The target is the rat UPF0449 protein C19orf25 homolog.

Target sequence: MSSKAKKRVVLPTRPAPPTVEQILEDVRGAPAQDPVFTALAPEDPLEPLPRAEDSEVQQEQIYQQSRTYVAMNERLRQAGDALRQKFDGLRQAGQRLEQDISQVTSATS

Starting minibinder: SEEEFRLLRLIKEALRYGMSPDEVAEILYNEAMRLINEYAKYDPEEAEDIRKILDIFMRLNAGEPFKQIIAALFMIRIAKMRLAAQ

Predicted structure:
């Protein structure tokens, strides 16, 4: 068996790497049930799988839980903003009181 | 079958031969946003919820572009299902 030096040869029909447009075209054309869109479902899988035919139901449940989470975070953010506004108001009132006291003490001198 | 995995294989080849995972995540994020904006024409309140969920998933997975890719693909599916129901 003779040994030969190997060299890299560009194959005549070697496909080009995918482009941005090819990826977008395939994503846009793919049905919602394409396996690529269910890749999130195997959130590791150490949990028992529900029925395979229930994948759409499982994804909808995850989505609706996410909506609930977002709504609760928005309520918490709004409550935090309201509390911050009250603290700012207290700070301003304290500064005004300090100025009023300073003016009284200066006037009685 | 092979057609069922074609898009996943295309994404893997793009990553292997040319694109960074961050670039793929950005492309898919922008496509999710395009679909969300289209859905907003039918249900602007739900479309805003979808957008918020997508943005949270992207932030939770900052620095982990493969997880961002998976999150973007999940939200693309949700938007496609919503648009198909219109």
């Amino acid at each position: 068996m003779s040994s030969k030096a190997k060299k890299r040869v560009v194959l005549p029909t070697r496909p080009a790497p995918p482009t941005v447009e090819q990826i977008l075209e395939d994503v846009r054309g793919a049905p919602a049930q394409d396996p690529v869109f269910t890749a999130l479902a195997p959130e590791d899988p150490l949990e028992p799988l529900p029925r395979a035919e229930d994948s759409e139901v499982q994804q909808e449940q995850i989505y609706q839980q996410s909506r609930t989470y977002v709504a609760m975070n928005e309520r918490l953010r709004q409550a935090g903003d309201a509390l911050r506004q009250k603290f700012d108001g207290l700070r301003q009132a304290g500064q005004r009181l300090e100025q009023d006291i300073s003016q009284v003490t200066s006037a009685t001198s | 079958s092979e057609e069922e995995f074609r898009l996943l294989r295309l994404i893997k080849e793009a990553l292997r031969y040319g694109m960074s995972p961050d670039e793929v995540a950005e492309i898919l994020y922008n496509e999710a946003m395009r679909l969300i904006n289209e859905y907003a024409k039918y249900d602007p309140e739900e479309a805003e919820d979808i957008r918020k969920i997508l943005d949270i998933f992207m932030r939770l997975n900052a620095g982990e572009p493969f997880k961002q890719i998976i999150a973007a693909l999940f939200m693309i599916r949700i938007a496609k299902m919503r648009l198909a129901a219109q």

Every structure and outcome here is a computer model's view of the interface, and none is a lab measurement.

Up, down, or flat: where does binding go after changing the binder's phenylalanine 5 to serine, isoleucine 53 to valine and isoleucine 70 to lysine? The starting design cannot be placed reliably on the target, so its contacts are unknown.

Prediction: Up. Ser5 hydrogen-bonds to target Asp34, Val53 rests against target Tyr63, Ser66 and Arg67, and Lys70 meets target Ala39. Their separate contributions are unclear. This mutant becomes the template, the design that mutants are built on and compared with until one replaces it.

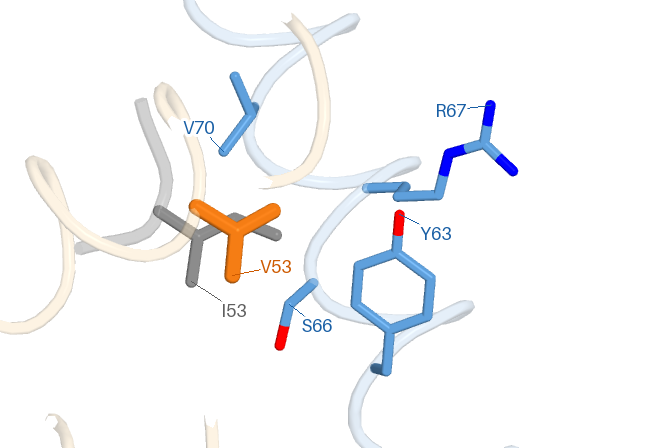
Isoleucine 53 to valine, with the old side chain gray, the new one orange, and target Tyr63, Ser66, Arg67 and Val70 blue. Throughout, dashed lines are the polar contacts of just the one model drawn; the discussion ignores those that don't recur across predictions.

How does leucine 10 to phenylalanine affect recognition of the target? In the binder's first helix, Leu10 touches target Pro18, Gln22, Ile23 and Asp26.

Prediction: Recognition probably suffers. Phe10 keeps only Pro18 and Asp26, suggesting that a rigid ring follows this surface less closely.

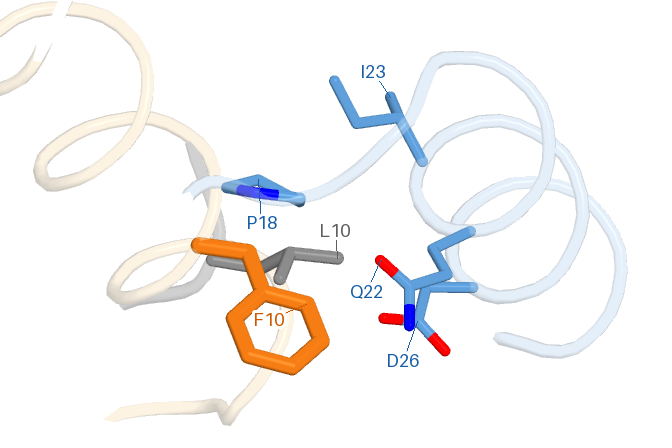
Leucine 10 to phenylalanine, beside target Pro18, Gln22, Ile23 and Asp26.

With leucine 10 to arginine, facing that same patch, does the binder become less sticky?

Prediction: No, it becomes stickier. Arg10 keeps leucine's partners and forms a salt bridge with target Asp26, while binder Arg6 loses its own. The flexible stem likely preserves packing while delivering a positive charge to the acid. This is the new template.

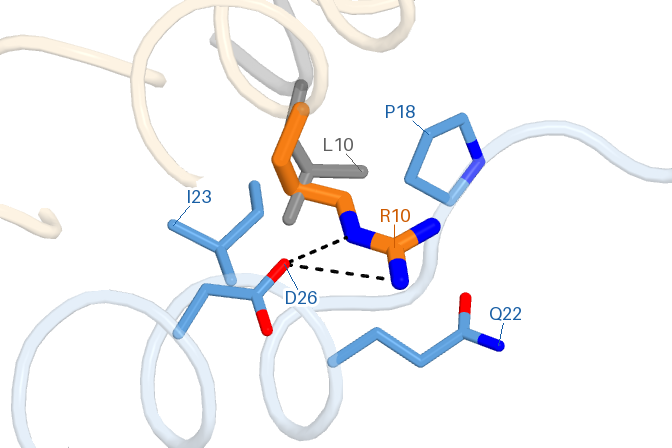
Leucine 10 to arginine, beside target Pro18, Gln22, Ile23 and Asp26.

Is binding up, down, or flat after leucine 7 to tyrosine? This first-helix leucine nestles against target Asp26, Val27, Val36 and Phe37.

Prediction: Far down. Tyr7 trades target Val27 and Phe37 for Ala30 and Asp34, and binder Arg10 loses some packing. The ring may be too bulky for this largely greasy spot.

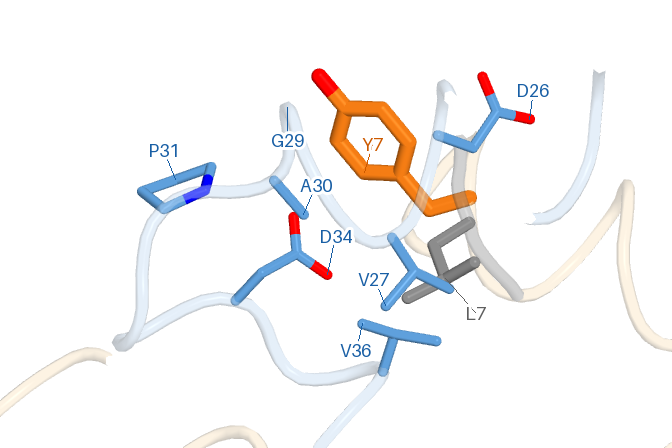
Leucine 7 to tyrosine, among target Asp26, Val27, Ala30, Asp34 and Val36.

What does lysine 52 to asparagine do to recognition? From the binder's third helix, Lys52 leans on target Val70 and pairs with target Glu74.

Prediction: Recognition looks essentially the same. Asn52 loses the salt bridge and only grazes Val70, so those contacts may be dispensable, or offset by new ones elsewhere. The template keeps lysine.

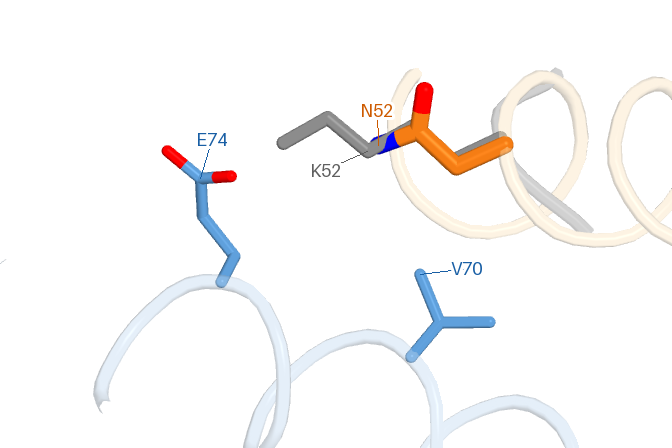
Lysine 52 to asparagine, near target Val70 and Glu74.

Does alanine 14 to methionine make the binder less sticky? Ala14, in the first helix, sits against target Pro18.

Prediction: Yes, less sticky. Met14 reaches target Val20 and Ile23 instead, while binder Arg6, Leu7 and Arg10 each lose some packing. The longer side chain may nudge the helix out of place.

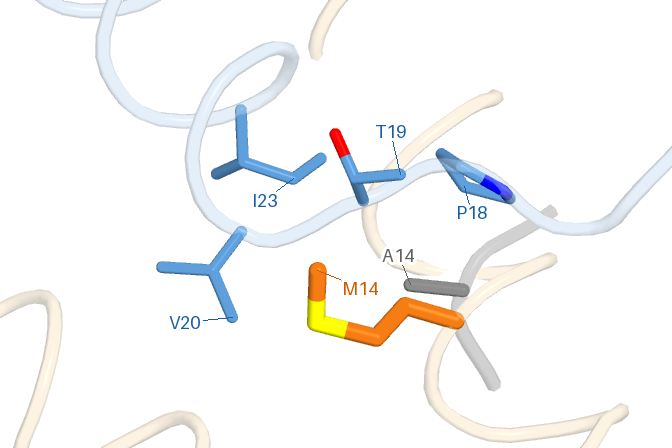
Alanine 14 to methionine, near target Pro18, Val20 and Ile23.

Up, down, or flat after serine 5 to lysine? Ser5 lies in the binder's opening loop, hydrogen-bonded to target Asp34.

Prediction: Down. Lys5 touches target Leu49 instead, and the binder shifts position. Lysine could in principle pair with an aspartate, but it seems too long to stand in for serine here.

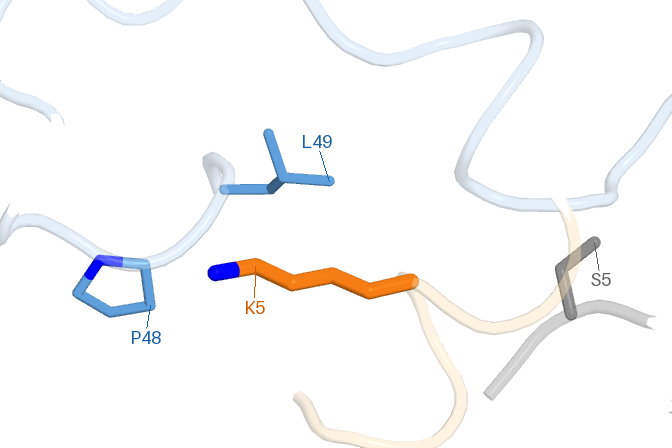
Serine 5 to lysine, near target Pro48 and Leu49, with the old binder overlaid on the new pose.

How does recognition respond to glutamate 31 to methionine, valine 53 to tyrosine and leucine 73 to tryptophan together? Glu31, in the second helix, touches target Leu24 and Val27 and forms a salt bridge with target Arg28. Val53, in the third, meets target Ser66 and Arg67, and Leu73, in the fourth, meets target Phe37.

Prediction: Recognition suffers badly. No reliable arrangement of the complex emerges. Removing a charge pair while adding two large rings plausibly spoils the fit, but no single mutation can be blamed.

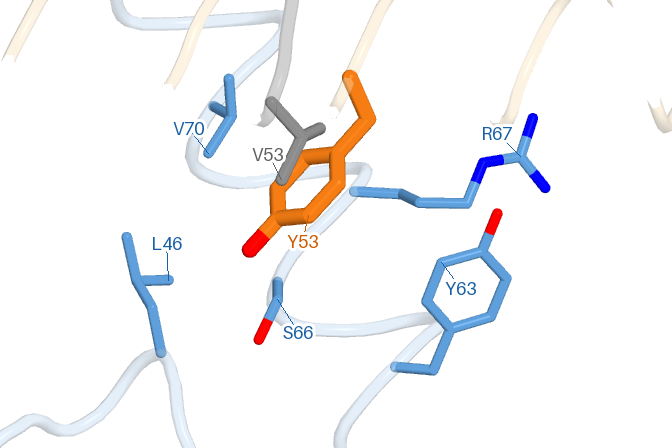
Valine 53 to tyrosine, with target Leu46, Tyr63, Ser66, Arg67 and Val70.

Is the binder less sticky with arginine 82 to lysine? This fourth-helix arginine forms a salt bridge with target Glu60.

Prediction: Yes, less sticky. Lys82 keeps the bridge and also touches target Tyr63, but binder Met75 leaves that tyrosine and binder Arg77 loses its hydrogen bond to target Gln59. Side-chain shape apparently matters here as well as charge.

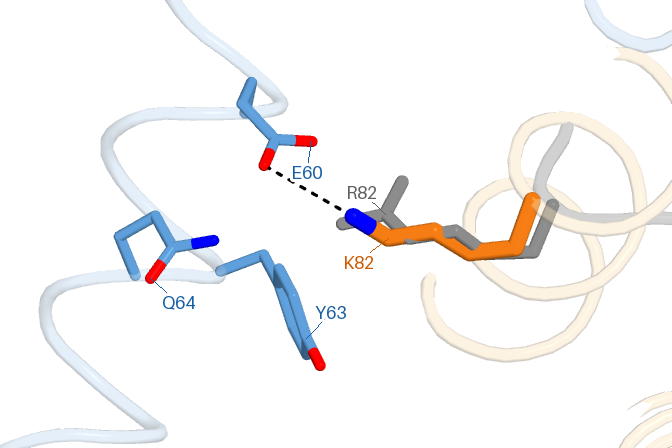
Arginine 82 to lysine, beside target Glu60, Tyr63 and Gln64.

Does binding rise, fall, or stay flat after glutamate 46 to aspartate? Glu46, in the third helix, hydrogen-bonds to target Tyr63 and pairs with target Arg67.

Prediction: Flat. Asp46 gives up the hydrogen bond but holds the salt bridge, so a shorter acid seems sufficient. The template keeps glutamate.

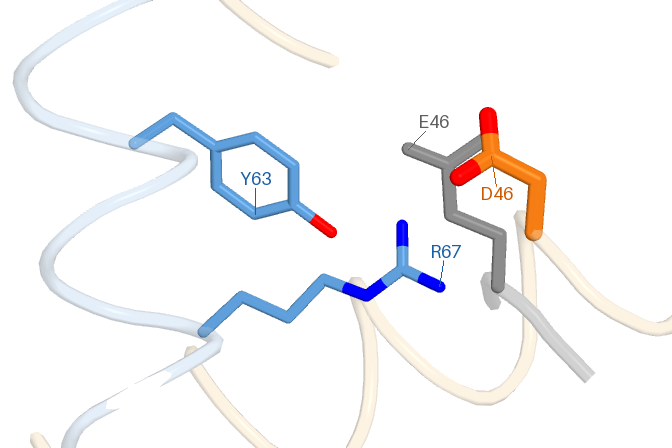
Glutamate 46 to aspartate, beside target Tyr63 and Arg67.

What is the effect on recognition of serine 5 to phenylalanine? This puts the starting residue back in place of the serine bonded to target Asp34.

Prediction: Recognition suffers. Phe5 lies against target Pro35, which apparently cannot make up for the missing hydrogen bond. That suggests serine contributes to the first mutant's gain.

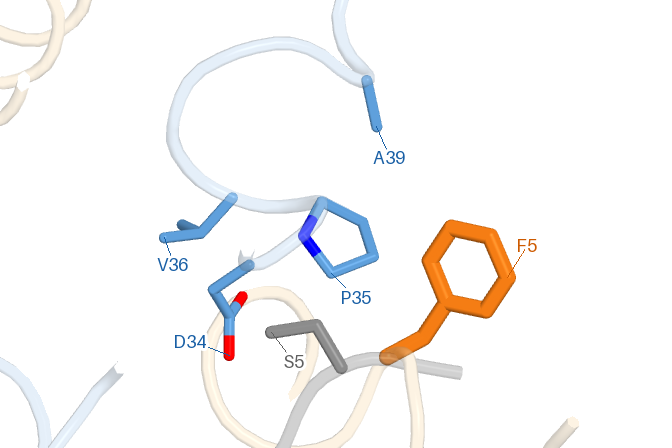
Serine 5 to phenylalanine, near target Asp34, Pro35, Val36 and Ala39.

With isoleucine 50 to methionine, does the binder lose stickiness? Ile50, in the third helix, presses against target Tyr63.

Prediction: No, it becomes stickier. Met50 touches the same tyrosine, and binder Ile56 now reaches target Tyr69. An unbranched, flexible chain may settle better against the ring, though the contacts alone do not explain the gain. This mutant takes over as the template.

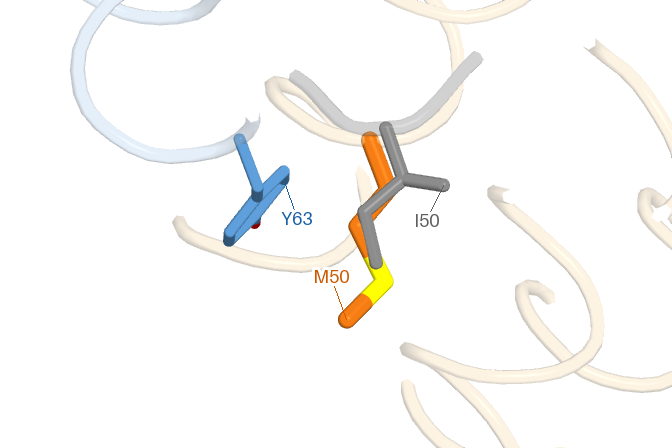
Isoleucine 50 to methionine, beside target Tyr63.

Up, down, or flat after arginine 77 to tryptophan, isoleucine 78 to tryptophan and arginine 82 to phenylalanine, all in the binder's fourth helix? Arg77 hydrogen-bonds to the target's Ser55, Gln59 and Ala32 backbone, and touches its Phe37 and Glu56. Ile78 contacts target Tyr63, and Arg82 pairs with target Glu60.

Prediction: Far down. The binder shifts. Trp77 keeps Ala32 and Phe37 but loses Ser55, Glu56 and Gln59, Trp78 finds no lasting partner, and Phe82 only brushes target Arg84. Added bulk and lost polar bonds could both be responsible, and the mutations cannot be judged separately.

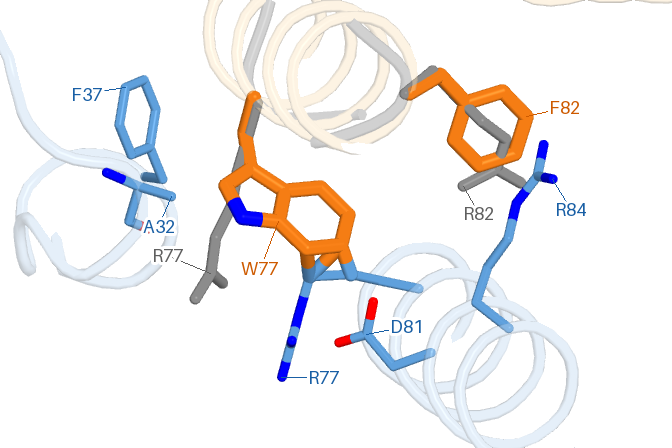
Arginine 77 to tryptophan and arginine 82 to phenylalanine, near target Ala32, Phe37, Arg77 and Arg84, with the old binder overlaid on the new pose.

How does asparagine 61 to leucine affect recognition? Asn61, in the third helix, has no consistent contact with the target.

Prediction: Recognition looks essentially unchanged. Leu61 finds no stable partner either, which probably explains the indifference. The template keeps asparagine.

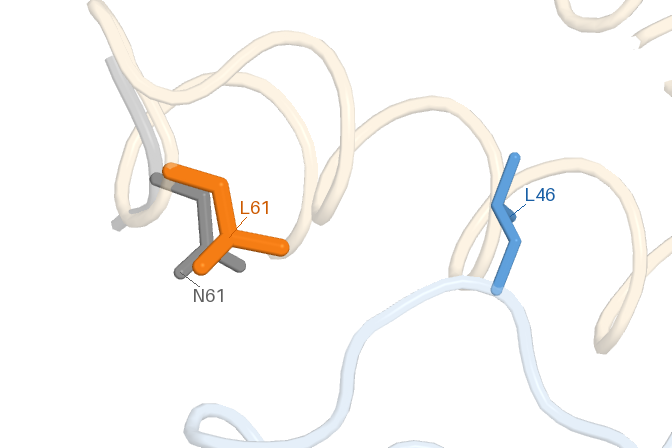
Asparagine 61 to leucine, shown with target Leu46.

Does leucine 7 to asparagine leave the binder less sticky? In the current template, Leu7 touches target Asp26, Val27, Ala30 and Val36.

Prediction: Yes, less sticky. Asn7 gains a hydrogen bond to the Asp26 backbone but lets go of Val27 and Ala30. Together with the tyrosine mutant, this points to a preference for a medium-sized hydrophobic side chain.

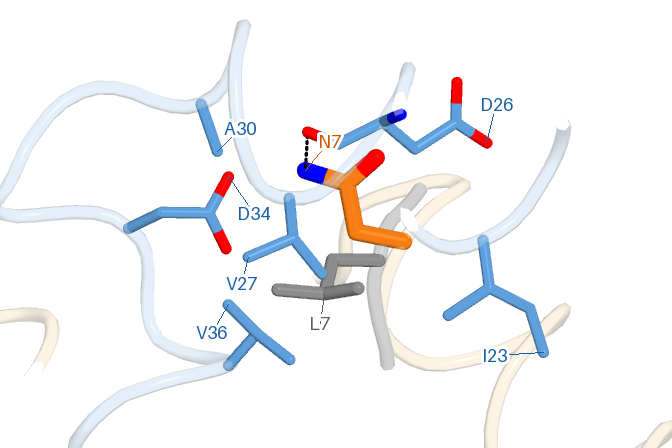
Leucine 7 to asparagine, among target Asp26, Val27, Ala30 and Val36.

Is binding up, down, or flat after serine 5 to leucine? Ser5 now touches target Pro35 as well as bonding to target Asp34.

Prediction: Sharply down. Leu5 merely skims target Pro35 and Leu49, and binder Arg10 slips off target Pro18 and Gln22. Like lysine and phenylalanine, leucine forfeits the Asp34 hydrogen bond, a likely shared cause.

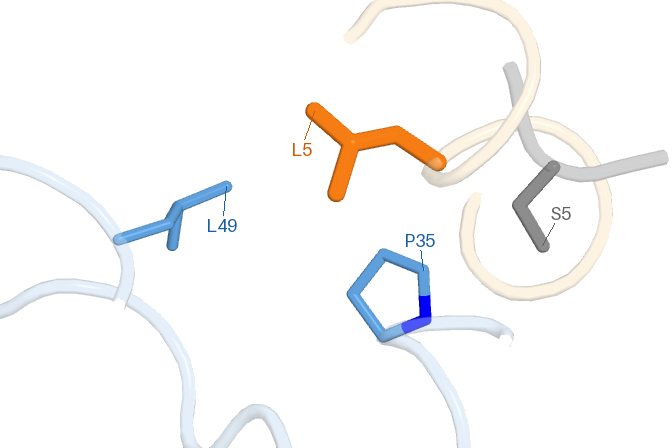
Serine 5 to leucine, near target Pro35 and Leu49, with the old binder overlaid on the new pose.

What happens to recognition with isoleucine 27 to glutamate, phenylalanine 57 to tyrosine and arginine 82 to histidine? Ile27, in the second helix, covers target Val20, Ile23 and Leu24. Phe57, in the third, meets target Ser66, and Arg82 pairs with target Glu60.

Prediction: Recognition suffers greatly. Glu27 loses Ile23, Tyr57 hydrogen-bonds to Ser66 and touches target Pro45, and His82 replaces the salt bridge with a hydrogen bond. A charge on a greasy patch and the missing bridge are plausible costs, but neither is tested alone.

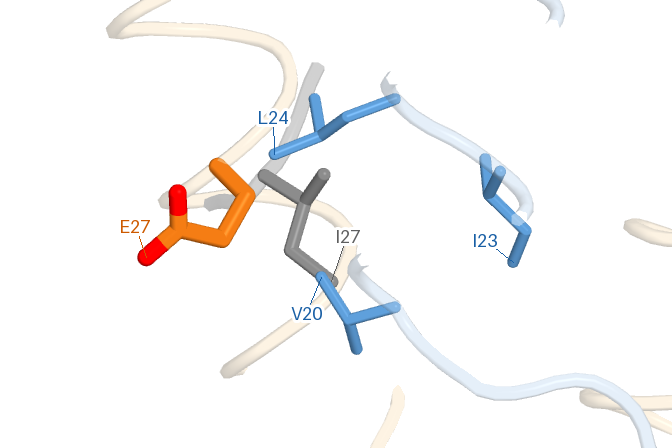
Isoleucine 27 to glutamate, beside target Val20, Ile23 and Leu24.

The best design overall is the last template, which carries Ser5, Arg10, Met50, Val53 and Lys70. It is predicted to bind far better than the start, with moderate confidence in the modelled interface.

Final sequence: SEEESRLLRRIKEALRYGMSPDEVAEILYNEAMRLINEYAKYDPEEAEDMRKVLDIFMRLNAGEPFKQIKAALFMIRIAKMRLAAQ

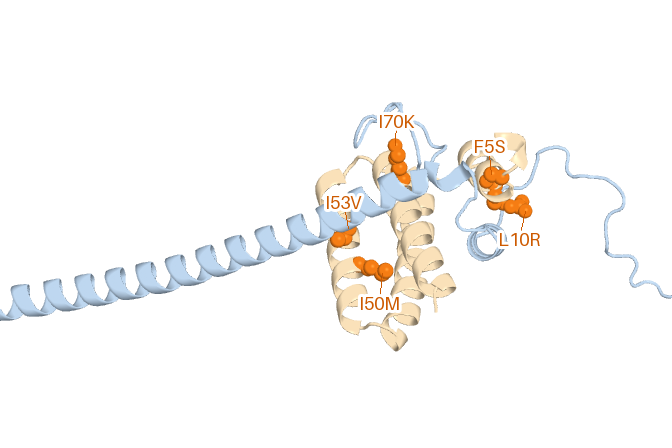
The final complex, with the target pale blue, the binder pale orange, and side chains that differ from the start as orange spheres.

So what does this target want? Near the start of the binder, the predictions favor a small hydrogen-bonding serine at position 5 for target Asp34, and leucine at 7 for target Val27 and Val36. They prefer arginine at 10, which combines packing with a salt bridge to target Asp26, and a small alanine at 14 against target Pro18.

Further along, they favor flexible methionine at binder position 50 against target Tyr63, and arginine over lysine at 82 opposite target Glu60. The modelled interface also rests on binder Ile27, Val53 and Leu73 for packing, Glu31 for a salt bridge and Arg77 for hydrogen bonds, though these are only changed in groups. Binder positions 46, 52 and 61 tolerate the substitutions tried.

The predictions argue against large side chains at binder positions 5 and 14, aromatic or polar ones at 7, and probably a ring at 10. They also disfavor combinations that crowd the interface with aromatic rings or put a charge against the target's hydrophobic Val20, Ile23 and Leu24.